# Fitting a helical minibinder to a polyketide cyclase

A tyrosine sits on a loop of this polyketide cyclase from Mycobacteriales, followed by a pair of glutamines. Together with neighboring strands and a helix that mixes charged and nonpolar side chains, it formed the site for an 83-residue minibinder. Nothing here was measured: the structures were predicted, and each outcome reflects a computed assessment of the interface.

Target sequence: MTGPARSAREVVELYNLVVWNECNLELAGELLADNVIRHEVGATHTLTNAQAVQRVADVWRLFDSLHLALRVVIAGQDGEHVAIVYDSTMTTGDGQQTNVASIEVFRVVAGRITEVWNCGYQQGVWN

Starting binder: SERVRAILEDAEKDTGIFGKIFKRADEMIAEEEAEVEETGEGAAKVEQLEELRAFVEAVYLQFLENVPKKVARTLREEAAEGQ

Here is the predicted structure of the unmutated complex.
Amino acid sequence: MTGPARSAREVVELYNLVVWNECNLELAGELLADNVIRHEVGATHTLTNAQAVQRVADVWRLFDSLHLALRVVIAGQDGEHVAIVYDSTMTTGDGQQTNVASIEVFRVVAGRITEVWNCGYQQGVWN
Amino acid sequence: SERVRAILEDAEKDTGIFGKIFKRADEMIAEEEAEVEETGEGAAKVEQLEELRAFVEAVYLQFLENVPKKVARTLREEAAEGQ
Repeated sequence: MTGPARSAREVVELYNLVVWNECNLELAGELLADNVIRHEVGATHTLTNAQAVQRVADVWRLFDSLHLALRVVIAGQDGEHVAIVYDSTMTTGDGQQTNVASIEVFRVVAGRITEVWNCGYQQGVWN
Repeated sequence: SERVRAILEDAEKDTGIFGKIFKRADEMIAEEEAEVEETGEGAAKVEQLEELRAFVEAVYLQFLENVPKKVARTLREEAAEGQ
């Protein structure tokens, strides 16, 4: 094991601000557990590490650019759960933009994301 | 009203953006389907891309549902302001 493990807050901030904002797939593989459970309202999906990394790559193929802004980050007292309030800006090839906004809760165990809860996405940004 | 017209103009622009995204997703799926036909491998990749396309469609459908709600809310606000 190299160095001390990252805190849950650090993991979630890196996942959003570096993995997603820079399409850093190597870091994605590092920050995601061997299996990641995505909880959506009415459905649960379990992804392998490779599938979760590929999901980032696939989203980056849809857009010319993508940028997440974290508006709120709340680390739980248990050291494992982190809630975020965020929005993202996606740009198409002709320079036009759209946005999605959401709230997610991440569970982090031993420096890796094991679960994510999402309540759905709304078009727009938080005001 | 000007505010309602602005909402509808923004909705038309956003519909165009989603159309481009769907076209790109369909191109990605078609490319991967052709790879599967040639090699016999990658069906799981096609499935994951189809899930991504379905996700974008769900966002778009929610957007479509919300446009009339924005218009109705704006009309109510305008009526209250003119009281």

The binder faced the site with two helices. Helix 1 ran from the target's Q96 and T98 toward its R61 and L62, while helix 2 ran along the target's helix and on to the Y121 loop. Each trial was made on the best design so far, called the parent, and compared with it.

## Helix 2, between the target's tyrosine and helix

Trial 1 made the substitution F55I on binder helix 2, where phenylalanine had rested against the target's Y121. The variant scored far above the start and became the parent. Isoleucine kept the tyrosine contact, and its smaller, branched shape may have let the binder settle more comfortably. Contacts changed as far away as helix 1, where the binder's K13 backbone gained a hydrogen bond to target Q96 and its D14 gained one to the backbone of target Q97.

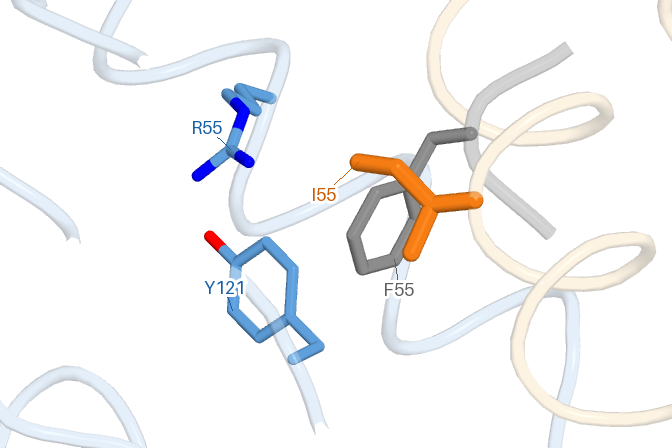
F55I beside target R55 and Y121, with the old side chain in gray, the new one in orange and target residues in blue. Each close-up shows one of several predicted models, with close polar atoms joined by dashes; some don't hold up in repeat predictions, and the text doesn't count them.

Trial 2 combined Q48T and L52Y on helix 2. The binder's Q48 had hydrogen-bonded to the backbone of target Q51, and its L52 had lain against target R55 and V59. The pair was predicted to be strongly deleterious, and the binder could not be placed with confidence. Threonine may have been too short for the hydrogen bond, or tyrosine too large for the leucine's space.

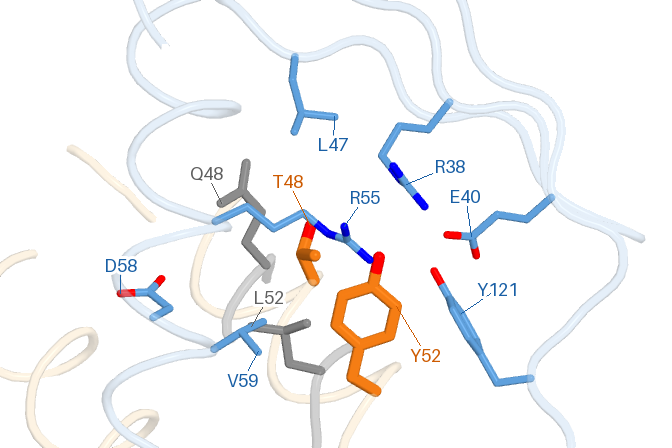
Q48T and L52Y, overlaid on the parent's pose, near target R55, D58 and V59.

In trial 3, L52Y came with V56F, at a binder valine that had only grazed target L62. This variant scored far below the parent and had no reliable pose. Two aromatic rings a helical turn apart could have crowded the target's helix, though neither was tested alone.

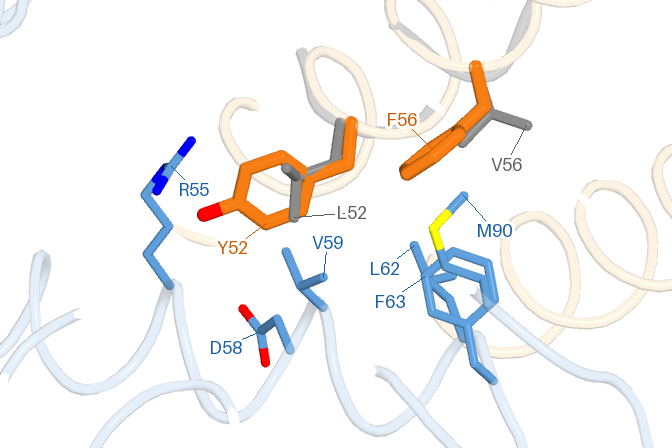
L52Y and V56F with target R55, V59, L62 and F63.

## Helix 1 at the end of the target's helix

Trial 4, R24G, removed a binder arginine that had leaned on target L62, hydrogen-bonded to its backbone and formed a salt bridge with target D64. The score fell far below the parent's, and no dependable arrangement of the complex emerged. Glycine offers no side chain for packing and tends to destabilize helices, and either property could have mattered.

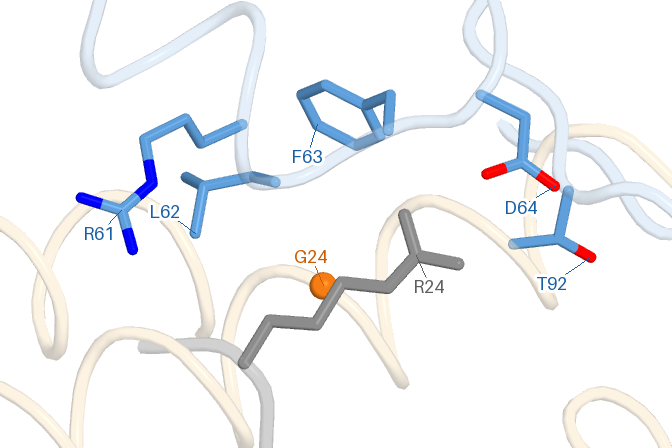
R24G, superimposed on the parent's pose, near target R61, L62 and D64.

## The middle of helix 2

Trial 5 introduced I55N, placing an amide where the binder's isoleucine had met target Y121. It was predicted to be highly deleterious. Asparagine lost the tyrosine contact and merely brushed target E40, while the binder's K13 and D14 lost their bonds to the target's Q96–Q97 strand. Since the two side chains are broadly similar in size, polarity was the likelier problem.

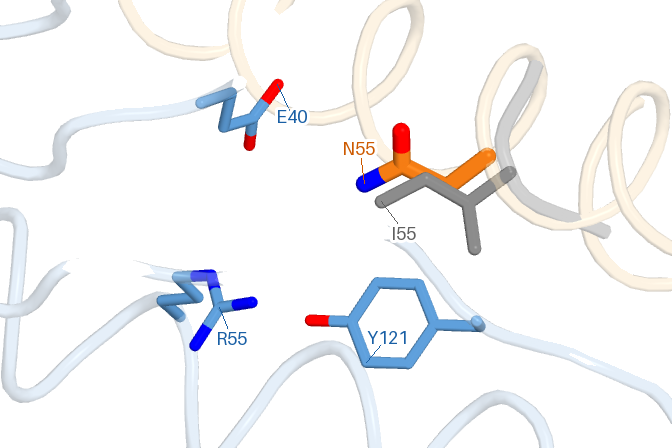
I55N among target E40, R55 and Y121.

Trial 6 tested L52V, shortening the binder leucine that touched target R55 and V59. The variant came in far below the parent. Valine still reached target V59 but no longer R55, and the same strand bonds disappeared, although the binder's own V59 gained contact with target Y121. Leucine's extra reach probably helped seat helix 2.

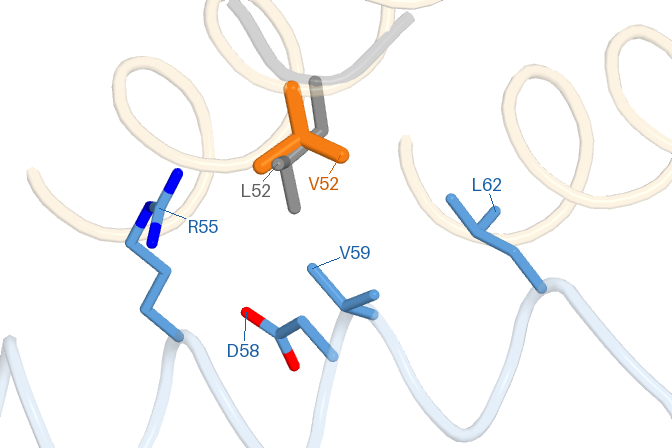
L52V facing target R55, D58, V59 and L62.

Trial 7 altered the charge of helix 2 with L49E and E51K. Binder L49 had contacted target D58, while binder E51 had touched target H45 and sat near the like charge of target E40. Together the substitutions were predicted to be severely deleterious, leaving the binder's position uncertain. Lysine might have suited E40, but glutamate at position 49 would have faced the acidic D58, a plausible source of repulsion.

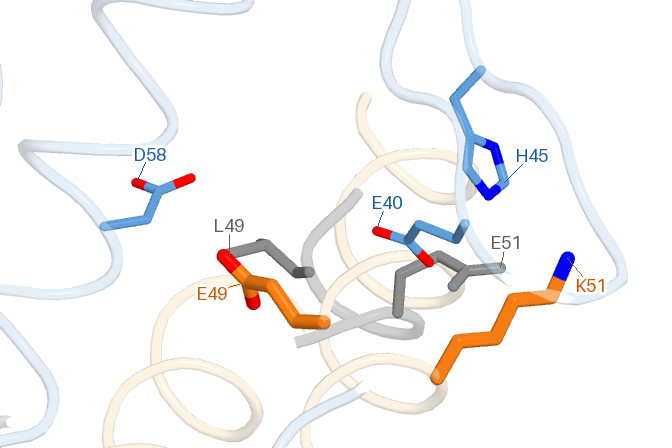
L49E and E51K, laid over the parent's pose, with target E40, H45 and D58.

## Polar contacts around the rim

Trial 8 paired K20F on helix 1 with Q62Y on helix 2. The binder's K20 had touched target T92, formed a salt bridge with D94 and hydrogen-bonded to Q96. Its Q62 had lain against target Q122 and bonded to the backbone of Y121 and Q123. The pair scored far below the parent, with no convincing pose. Aromatic rings presumably could not reproduce those polar contacts, but each one's share of the loss was unresolved.

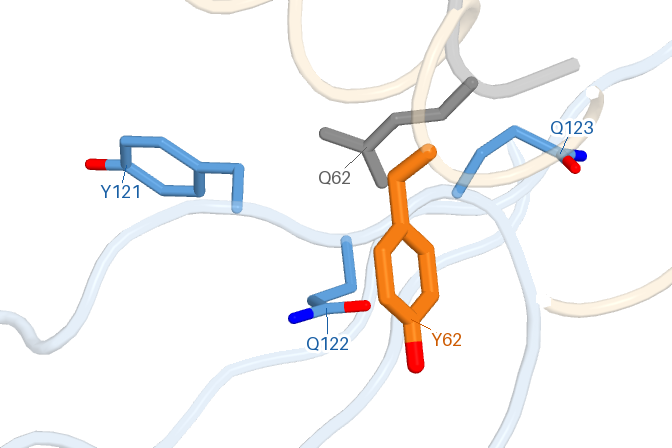
Q62Y, overlaid on the parent's pose, beside target Y121, Q122 and Q123.

Trial 9 changed only that loop-facing binder glutamine, through Q62M. The prediction was strongly deleterious, and the complex again lacked a trustworthy arrangement. Methionine is about as long as glutamine but has no amide, which suggested that hydrogen bonding to the loop mattered in this parent.

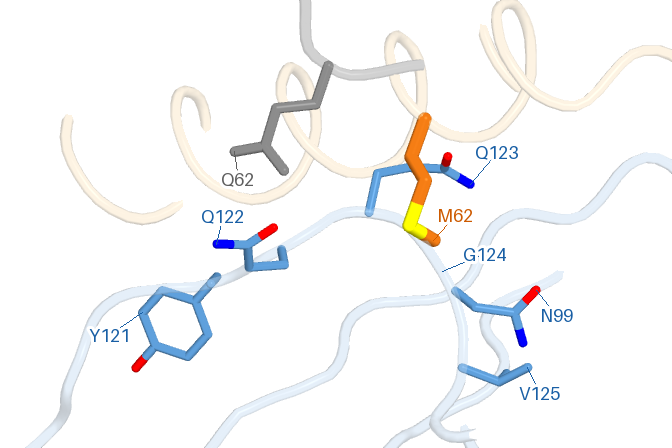
Q62M, placed on the parent's pose, along the target's Y121–V125 stretch.

Trial 10 made M28Q and E31W on helix 1. Binder M28 had rested on target D58 and R61, and binder E31 had formed a salt bridge with that same arginine. The result lay far below the parent, and no pose could be assigned confidently. Losing methionine's nonpolar surface, the charge pair or both could account for it.

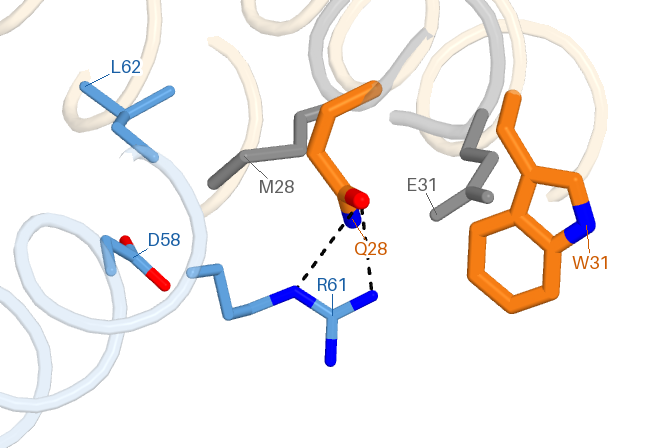
M28Q and E31W opposite target D58, R61 and L62.

Trial 11 brought together K20I, at the binder lysine paired with target D94, and E51D, at the binder glutamate lying against target H45. The combination was predicted to be highly deleterious. I20 only skimmed target T92 and G93, without the lysine's bonds to D94 and Q96, and D51 scarcely reached H45. Both positions gave up contact, so either could have contributed.

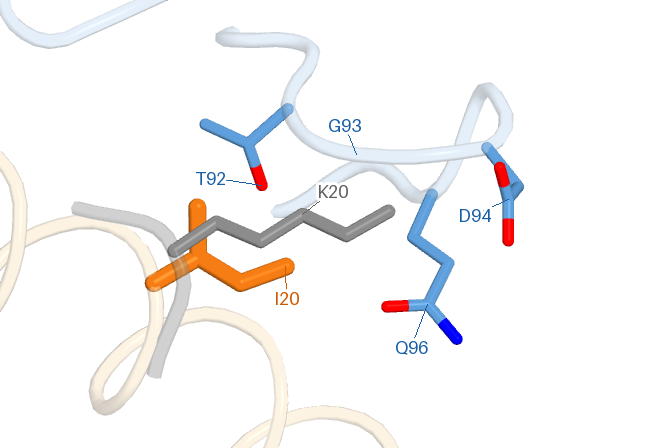
K20I near target T92, G93, D94 and Q96.

## The tyrosine contact and the center of helix 1

Trial 12, I55V, trimmed one carbon from the binder side chain touching target Y121. It scored below the parent. Valine preserved that contact, and binder L52 gained one with target L62, so the contacts alone did not explain the decline. Valine may simply have filled the space less completely.

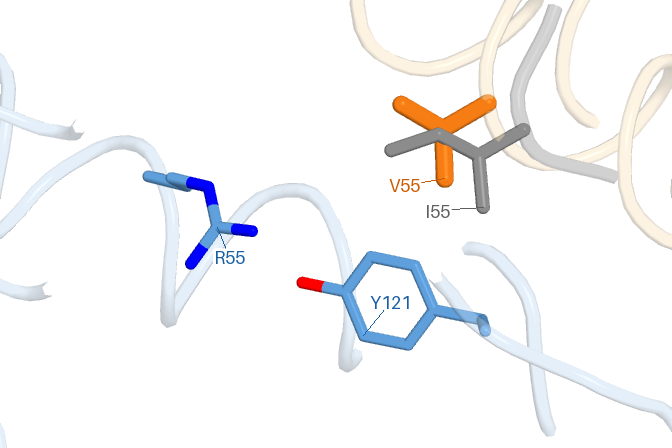
I55V next to target R55 and Y121.

Trial 13 used R24D to reverse the charge of the binder residue that had engaged target L62 and D64. This was predicted to be severely deleterious, and the binder found no well-defined placement. A short, acidic side chain would probably cover L62 poorly, and it might also repel D64.

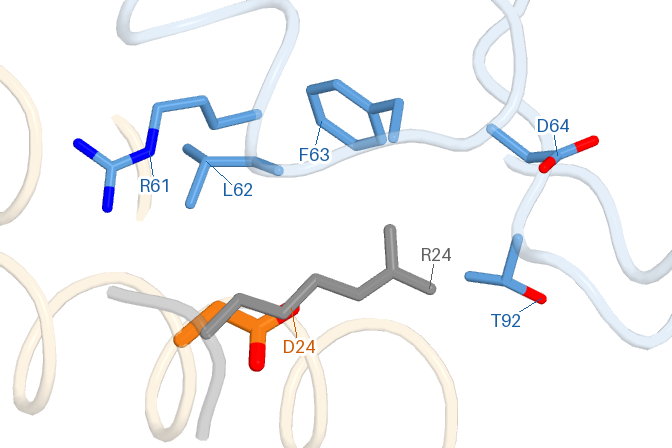
R24D with target R61, L62, F63 and D64.

In trial 14, K20A removed the binder lysine that reached target D94 and Q96, while I55M put a flexible chain at the contact with target Y121. The variant scored below the parent. Alanine made only glancing contact with target T92, whereas methionine stayed against the tyrosine. The cost could have come from the missing polar bonds or from methionine's different shape.

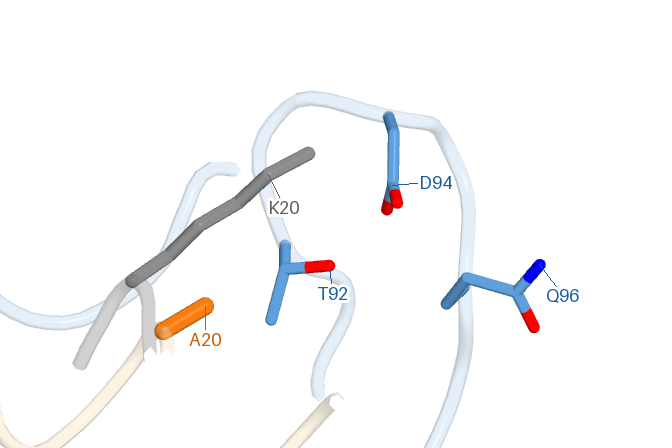
K20A beside target T92, D94 and Q96.

## The target's strand and the ends of the interface

Trial 15 combined I17Y and E31W on helix 1. Binder I17 had nestled among target T91, T92, Q96, Q97 and T98, and binder E31 had paired with target R61. The score dropped far below the parent's, with no credible pose. Tyrosine may have overfilled a snug site, but E31W, shared with trial 10, could also have been responsible.

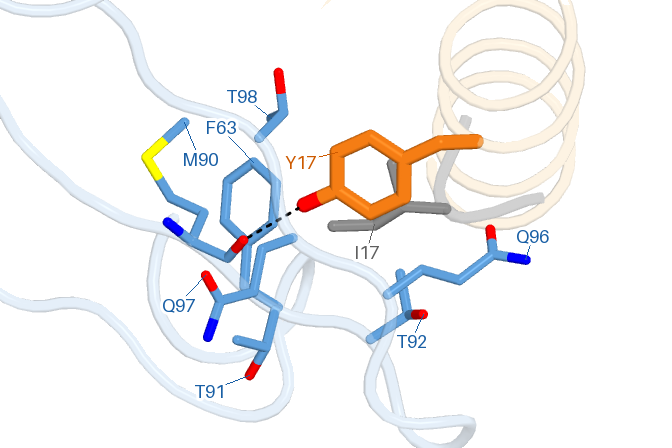
I17Y surrounded by target T91, T92, Q96, Q97 and T98.

Trial 16 shortened two helix 2 side chains with K45T and Q62N. The lysine had touched target Q54, and the glutamine had bonded to the backbone of the target's Y121 loop. The pair was predicted to be strongly deleterious. The binder shifted, leaving T45 without a consistent partner and N62 just grazing target Q122. Reduced reach at either end of the contact surface was a likely cause.

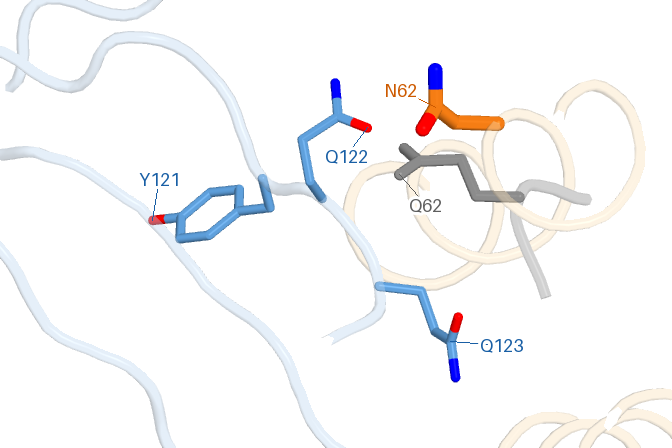
Q62N by target Y121, Q122 and Q123.

Trial 17 made D14Q on helix 1 and K45H on helix 2. The aspartate had touched target Q97 and bonded to its backbone, while the lysine had rested on target Q54. The variant scored above the parent, and both substitutions were carried forward alongside F55I.

Binder Q14 now hydrogen-bonded to target T98 and Q123, linking the strand and the loop. The binder's new H45 kept the Q54 contact and added packing and a hydrogen bond with target D58. Elsewhere, binder F18 met target Q123, while binder I17 lost touch with target T91 and T92. The new hydrogen bonds offered a reasonable explanation, but the gain could not be assigned to either substitution alone.

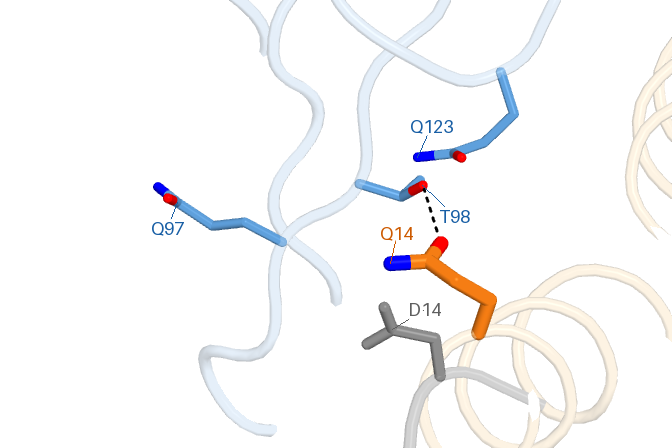
D14Q with target Q97, T98 and Q123, the old binder superimposed on the new pose.

## Helix 1 across from the target's R61 and L62

Trial 18 paired K20Q with R24I. In the new parent, binder K20 bonded to target D94 and Q96. Binder R24 lay on target L62 and hydrogen-bonded to the backbone of R61, close to that residue's positive charge. The pair was predicted to be about neutral, and the parent was retained.

Q20 hydrogen-bonded to D94, and I24 maintained the contact with L62. Set beside the glycine and aspartate variants, this suggested that covering L62 mattered more at position 24 than carrying a positive charge, although both the parent and position 20 differed here.

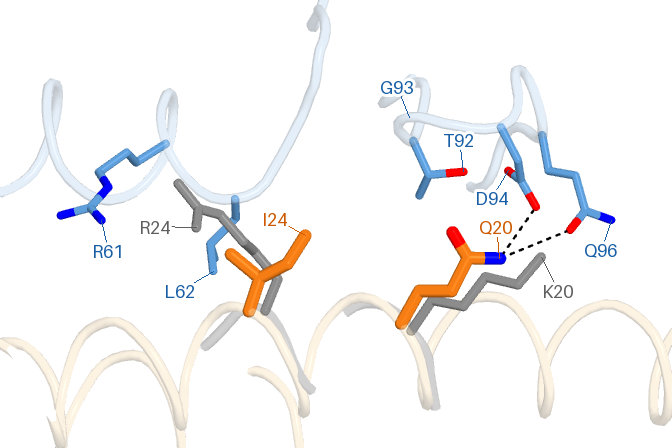
K20Q and R24I near target R61, L62, D94 and Q96.

Trial 19 tested M28Y, at a binder methionine that now touched target D58, R61 and L62. It scored roughly level with the parent and was not carried forward. Tyrosine stayed against D58 and R61 and added a hydrogen bond to D58, but no longer met L62. Binder H45 also lost its packing against D58, so gains and losses may have canceled.

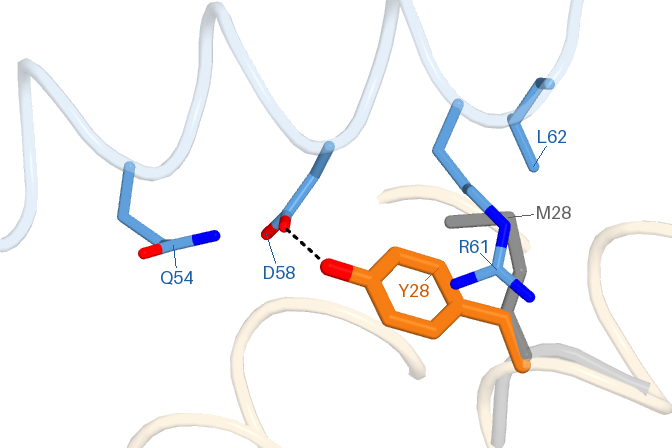
M28Y alongside target Q54, D58, R61 and L62.

## The interface as a whole

The best design was the trial 17 variant, carrying D14Q, K45H and F55I. It scored far above the start, and its interface was predicted with confidence.

Final binder: SERVRAILEDAEKQTGIFGKIFKRADEMIAEEEAEVEETGEGAAHVEQLEELRAIVEAVYLQFLENVPKKVARTLREEAAEGQ

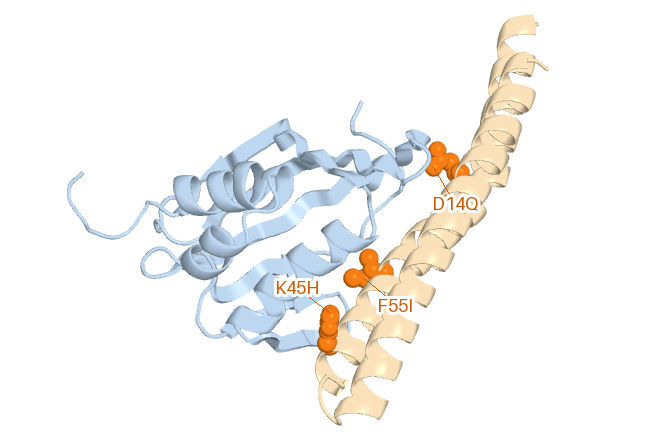
The whole final complex, with the target in pale blue, the binder in pale orange and the side chains changed by D14Q, K45H and F55I as orange spheres.

The predictions favored a nonpolar center of closely matched size on helix 2. Isoleucine at binder position 55 suited target Y121 better than phenylalanine, valine or asparagine, and leucine at 52 suited the target's helix far better than valine. Binder I17, I21 and L49 supplied further packing, though none was tested alone.

Around that center, the predictions favored polar side chains long enough to reach their partners: glutamine at binder position 62 beside the tyrosine loop and, as a pair, glutamine at 14 for target T98 and Q123 with histidine at 45 for target D58. Helix 1 allowed some variety. Glutamine at 20 with isoleucine at 24 served about as well as lysine with arginine, keeping a bond to target D94 and cover over L62, and position 28 accepted methionine or tyrosine.

The clearest things to avoid, by these predictions, were asparagine at binder position 55, valine at 52, methionine at 62, and glycine or aspartate at 24. Paired substitutions also cautioned, less conclusively, against aromatic rings at 17 or 52, an acid at 49 facing target D58, and giving up the salt bridge between binder E31 and target R61.